Side-chain changes in a minibinder against an AsnC-type protein

We began with a 94-residue minibinder, built from strands and a helix, that had no reliably predicted place on its target, an HTH asnC-type domain-containing protein. The structures here were computed, not measured, so take every binding effect as a prediction.

The target: MDEIDRNITIALQLDGSAGLAELAKVAGLSVSATAERVKRLEERGVIRGWRADIDPVAAGCPLLVHILVTVAPGRDEAAFRKAMRRQEAVLECHAITGDWTYLLKVRLADLPALDAFLNDELRAQSGVQRVETLLAIATVKETSILPVSPATEE

The starting design: GLVVKRIVDGWSVRLELEIERDENGHEFIQAFIELIPEGADLEDEDAQIFDLRLGKDNRISEDQAYEKAAKAVFEAIDIYVVFLNAERAAKAAQ

Predicted complex (target, then binder):
């Protein structure tokens, strides 16, 4: 990305509903040239999509948990990854270093939903050996906004 | 262990916490939660039981680790009880 593209992405992360006229001011380009830049950013996958940022409580998913999982290697691990990709409640699933093999970020409605997820979606999954639940006590920061550098490449 | 008993918005809650160790020597907190309508017992058809393995904070004393876990569990219970009471109110209005 050049400096103009970086400035457009910074502006869009701050306000995804920003109009082309506002983005054109930020880019120092015509509206039509700015539209082509945004289109190109989408086509290249720099902009991966357009979404509203929704309050989890209002969405009915107030319960935030992180879950540590150990999964047996090989075929079971591939099946586990596929299952986690399909789970709408699973917002993140990372293979990690340390004593555990995966870290999940999960949003759920309540305790029964958590119990069902642990029993029916994790423990029932072949190769799952250990599960530990980390209940969020307080959320100090939760954001998808990336620290895009505006200045270093010309 | 720690046992905590509370009434939360018409529900009797019994929380039982035990520090346990897995086969790798890793300590965790086993949490048993009993949630029953106030004045009922565990044989009540609305009684609910949850069993969770929680992460243990190893930086603090065992007593403090139990209190931290209890706080987190009761926050999750508060969320659930709001839902349960909303369901009862909705059924009563039908």
């Amino acid at each position: 990305m050049d400096e103009i593209d970086r400035n457009i992405t910074i502006a869009l992360q701050l306000d995804g509903s920003a109009g082309l006229a506002e983005l054109a001011k930020v880019a120092g380009l015509s509206v039509s040239a700015t539209a082509e830049r945004v289109k190109r950013l989408e086509e290249r996958g720099v902009i991966r999509g357009w979404r509203a940022d929704i309050d989890p409580v209002a969405a009915g998913c107030p319960l935030l948990v992180h879950i540590l999982v150990t999964v047996a290697p090989g075929r079971d691990e591939a099946a586990f990854r596929k299952a986690m990709r399909r789970q709408e409640a699973v917002l993140e699933c990372h293979a990690i270093t340390g004593d555990w093999t995966y870290l999940l970020k999960v949003r759920l409605a309540d305790l029964p939903a958590l119990d069902a997820f642990l029993n029916d979606e994790l423990r029932a999954q072949s190769g799952v050996q250990r599960v530990e639940t980390l209940l969020a006590i307080a959320t100090v920061k939760e954001t998808s906004i990336l620290p895009v550098s505006p200045a270093t490449e010309e | 262990g720690l046992v905590v008993k509370r009434i939360v918005d018409g529900w009797s809650v019994r929380l039982e916490l035990e520090i346990e160790r897995d086969e790798n020597g890793h300590e965790f907190i086993q949490a048993f939660i009993e949630l029953i309508p106030e004045g009922a017992d565990l044989e009540d058809e609305d009684a609910q039981i949850f069993d969770l393995r929680l992460g243990k904070d190893n930086r603090i004393s065992e007593d403090q680790a139990y209190e931290k876990a209890a706080k987190a569990v009761f926050e999750a219970i508060d969320i659930y009880v709001v839902f349960l009471n909303a369901e009862r109110a909705a059924k009563a209005a039908q």

All mutations were in the binder.

1. With Y80T, the binder was predicted to far outperform the starting design, and this variant became the current lead. It now had a defined position, with T80 on its helix resting against target D110, L111 and P112 and hydrogen bonding to the L111 backbone. Threonine's short side chain and hydroxyl probably suited a spot too tight for tyrosine.

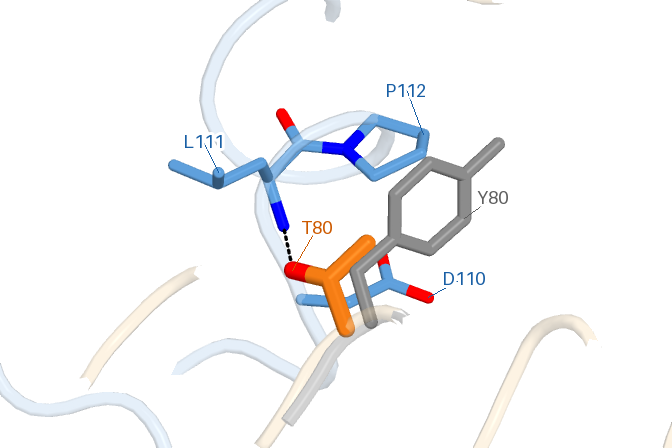
Y80T beside target D110, L111 and P112, with the old side chain gray, the new one orange and target residues blue. In every panel, a dashed line is a polar contact in that particular model; only those that persist from model to model count as bonds in the text.

2. I79A made for a worse predicted binder and was dropped. On the helix, I79 had leaned against target P62, whereas alanine only grazed P62 and A109. Binder F83 also lost its contact with P62. A methyl group was apparently too short to cover this proline.

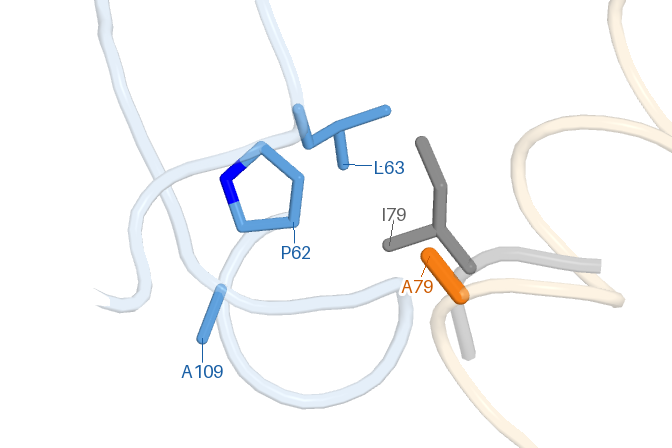
I79A with target P62, L63 and A109.

3. The computed effect of E75K was favorable for binding, and the mutation joined the current lead. The helix glutamate had only skimmed target A136 and I137. Lysine lay against I137 and hydrogen bonded to its backbone, plausibly because it offered both a long hydrocarbon stem and a donor that glutamate lacked.

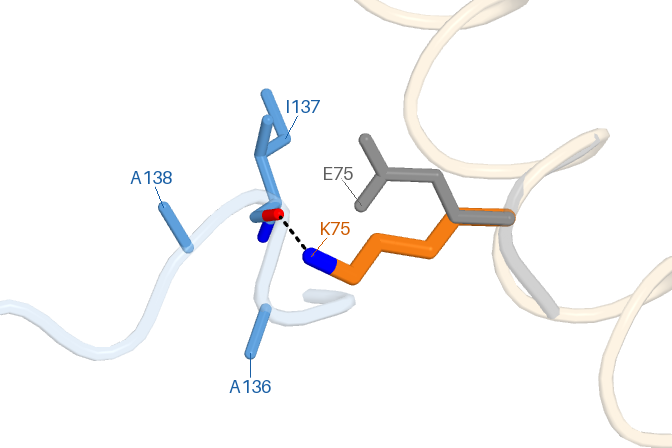
E75K near target A136, I137 and A138.

4. Judged against the current lead, the T80F variant's modelled hold was far looser, so threonine stayed. Phenylalanine still met target D110, L111 and P112 but could not hydrogen bond to the L111 backbone, and binder F83 lost contact with target P62 and A109. Since tyrosine had also fared poorly, ring bulk probably mattered alongside the missing bond.

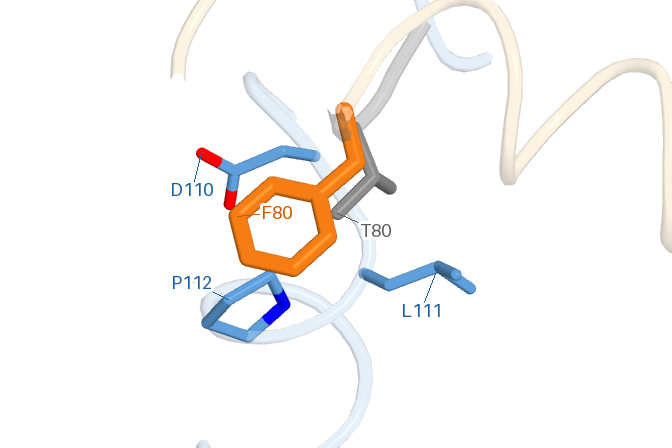
T80F with target D110, L111 and P112.

5. L54T brought essentially no change in predicted affinity and was not kept. On the fourth strand, leucine's contact with target T133 and L135 gave way to a hydrogen bond to the T133 backbone. Binder L52 left target L114 and binder G55 lost its backbone bond to T133, while binder R53 gained a salt bridge to target E132, though near the target's like-charged R130. Gains and losses may have cancelled.

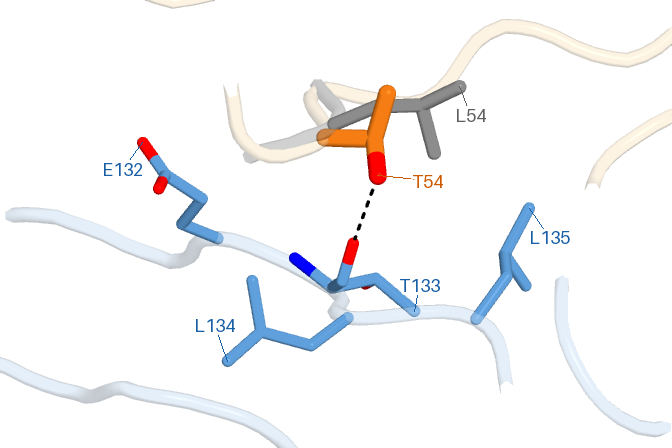
L54T alongside target E132, T133, L134 and L135.

6. Carrying H26W and I77Y together, the binder was predicted to fall far short of the current lead, and both were discarded. H26, on the third strand, had hydrogen bonded to target E132, and I77, on the helix, had brushed target L111. The variant could not be placed reliably, leaving no new contacts to read. Either large ring, or both, could have been responsible.

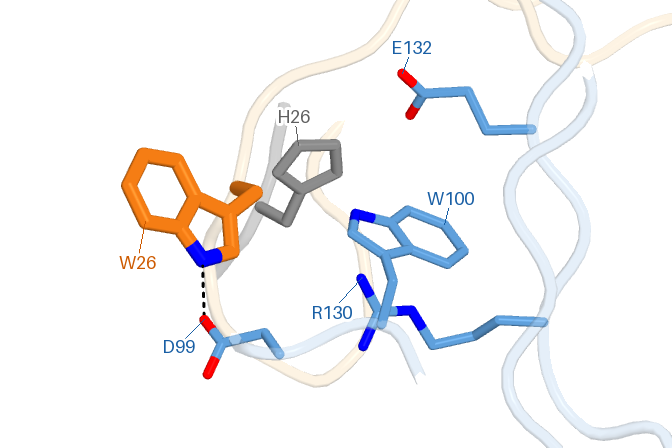
H26W with target D99, W100, R130 and E132.

7. A72W made for a much worse binder in the prediction, so alanine remained. That helix alanine had nestled against target L135 and I137. Tryptophan reached A136 and A138 as well, and binder R53 gained a salt bridge to target E132. But binder K71 and K75 no longer lay against I137, nor binder L52 against target L114. The large ring seems to have wedged its neighbors away.

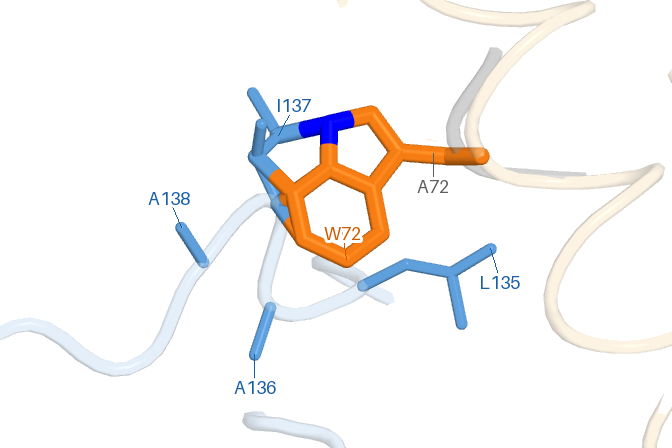
A72W beside target L135, A136, I137 and A138.

8. The joint effect of I77V and F83N was favorable for predicted binding, and both entered the current lead. Valine, like isoleucine, only brushed target L111. Farther along the helix, phenylalanine had rested on target P62, A109 and D110, while asparagine hydrogen bonded to D110 and the A109 backbone. Binder I79 also gained contact with D110. A polar match to this loop was a plausible explanation, but neither mutation was tried alone.

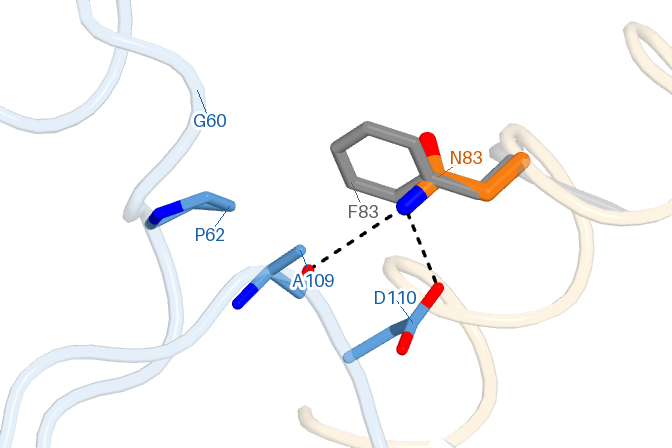
F83N with target G60, P62, A109 and D110.

9. The D22F variant's expected hold was neither firmer nor looser, and the current lead stood. On the second strand, aspartate's salt bridge to target R130 was replaced by a ring lying against target W100 and R130. That contact may have repaid the lost charge pairing.

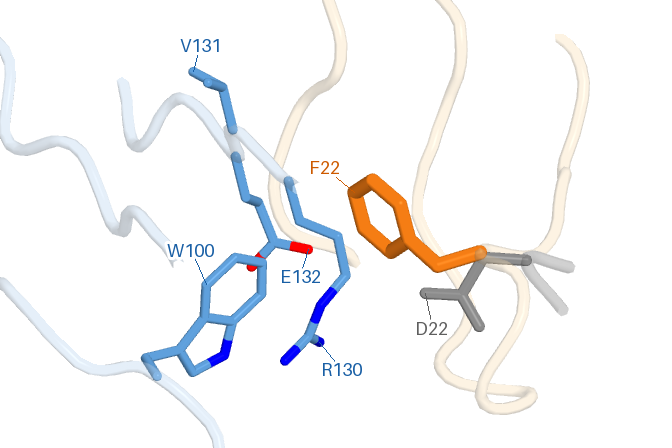
D22F near target W100, R130, V131 and E132.

10. R53L showed no real change in computed affinity and was left behind. Arginine and leucine made the same backbone hydrogen bond from the fourth strand to target T133. Such strand pairing uses main-chain atoms, which probably explained the tolerance.

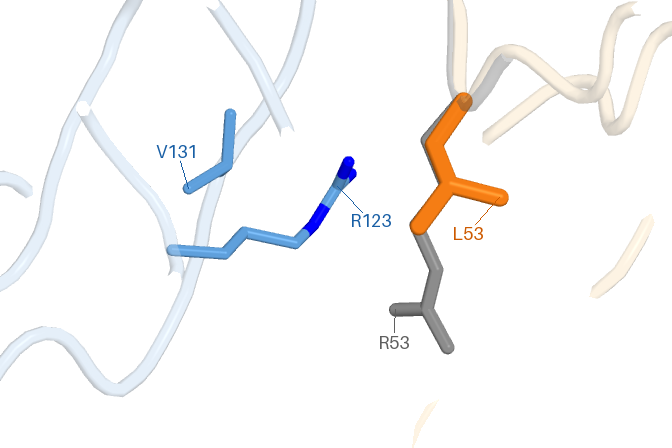
R53L with target R123 and V131.

11. With K68R and A72P, the binder was predicted to perform like the current lead, and neither was adopted. Both helix positions kept their target partners, I137 for 68 and L135 and I137 for 72, although binder K75 stopped resting on I137. Proline often strains a helix, but it was perhaps compact enough to fit where tryptophan had not.

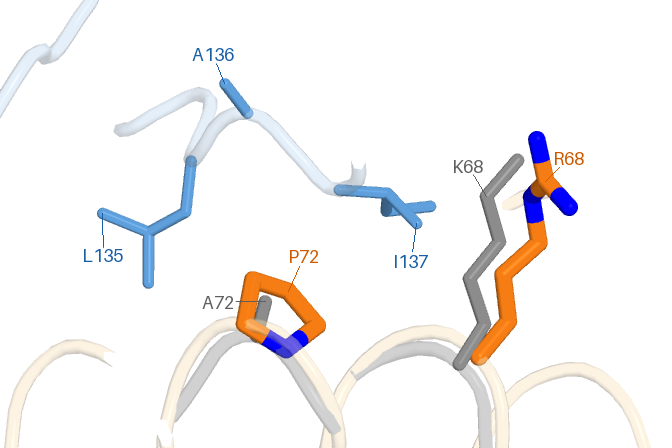
A72P and K68R beside target L135, A136 and I137.

12. V73I made for an essentially unchanged binder by prediction, and valine stayed. Either residue at this helix position only grazed target L135, so the extra carbon apparently found little to do.

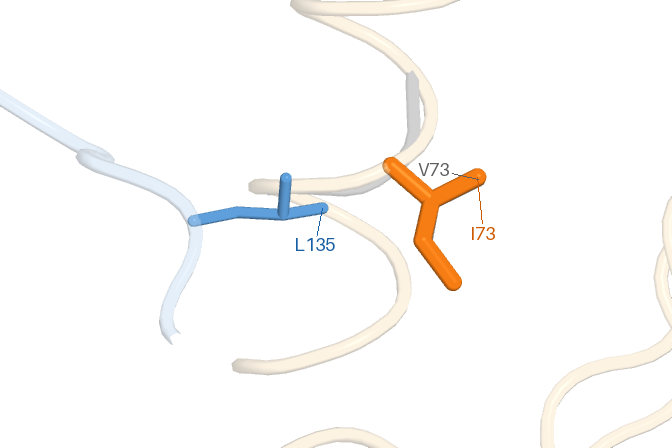
V73I with target L135.

13. Together, H26D and K68I were neutral for modelled binding and were not retained. Histidine had touched target W100 and hydrogen bonded to E132. Aspartate instead formed a salt bridge with target R130, while approaching the like-charged D99. Isoleucine preserved lysine's contact with target I137, though binder A72 lost its own. Binder R53 settled against target W100 and E132, close to the positive R130. These exchanges may have balanced out.

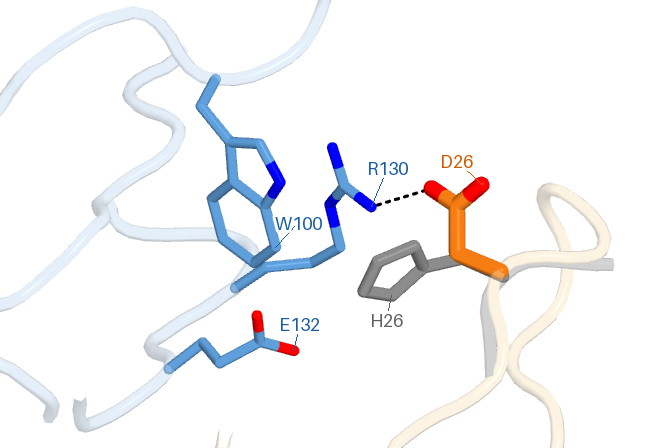
H26D near target W100, R130 and E132.

14. With V8I and I79L, the predicted hold was about as firm as before, so the current lead stood. Position 8, on the first strand, made no lasting target contact either way. Leucine at 79 kept target P62 and L63 but lost D110. Binder N83 lost its bond to target A109, while binder R53 paired with target E132, again near R130. Unlike alanine, leucine seemed large enough to cover P62.

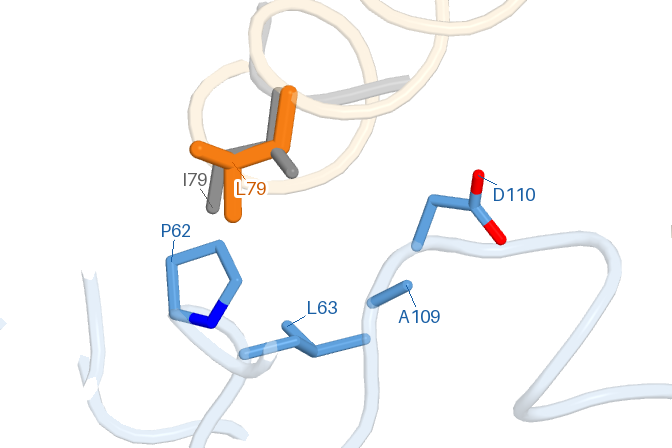
I79L with target P62, L63, A109 and D110.

15. K71V gave no appreciable change in expected affinity and was set aside. The helix lysine had lain against target I137, which the shorter valine scarcely reached, and binder K75 lost its hydrogen bond to that residue's backbone. The contacts did not explain why these losses cost so little.

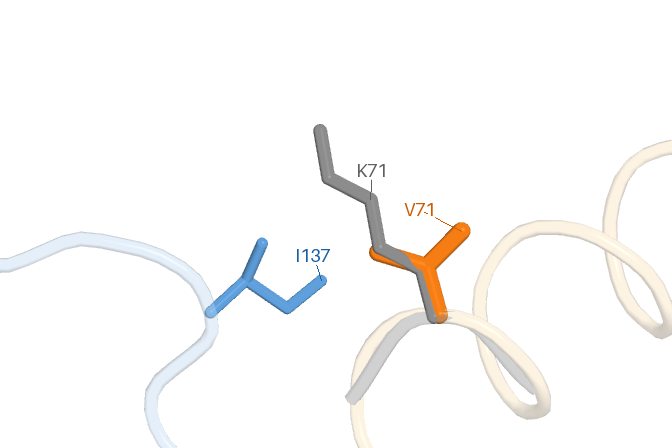
K71V beside target I137.

16. The L52I variant was computed to perform like the current lead, and leucine was retained. On the fourth strand, leucine had met target L114, whereas isoleucine met target L118 and T133, and binder R53 gained contact with target E132. One hydrophobic fit apparently served as well as the other.

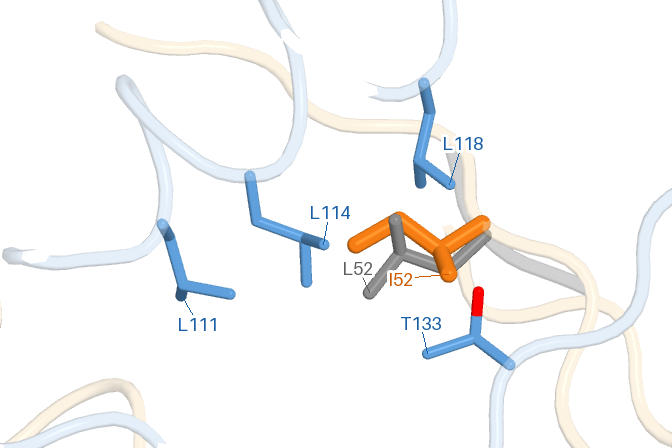
L52I with target L111, L114, L118 and T133.

The best design overall was variant 8, carrying Y80T, E75K, I77V and F83N. It had a confidently modelled interface and was predicted to bind far better than the start.

Its sequence: GLVVKRIVDGWSVRLELEIERDENGHEFIQAFIELIPEGADLEDEDAQIFDLRLGKDNRISEDQAYEKAAKAVFKAVDITVVNLNAERAAKAAQ

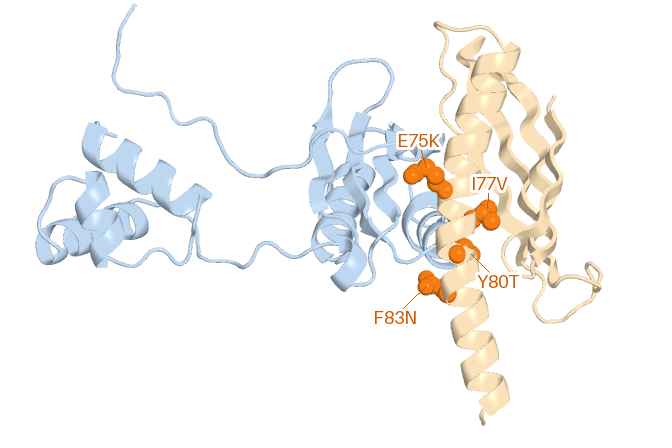
The whole final complex, with the target pale blue, the binder pale orange and side chains that differ from the start as orange spheres.

So what did this target want? The predictions favored a binder helix with a small hydrogen-bonding threonine at 80, facing the target's L111 backbone, and a sizeable aliphatic residue at 79 over target P62. They preferred a compact residue at 72, against target L135 and I137, and lysine over glutamate at 75. Asparagine at 83, bonding to target A109 and D110, was favored in company with valine at 77.

Beside the helix, the binder's fourth strand paired with the backbone of target T133, and binder F50, L52 and L54 supplied hydrophobic contact with target L111, L114 and L135, respectively. The substitutions tried at 22, 52, 53, 54, 71 and 73 made little predicted difference. What the predictions argued against was an aromatic ring at 80, tryptophan at 72, alanine at 79, and large rings introduced together at 26 and 77.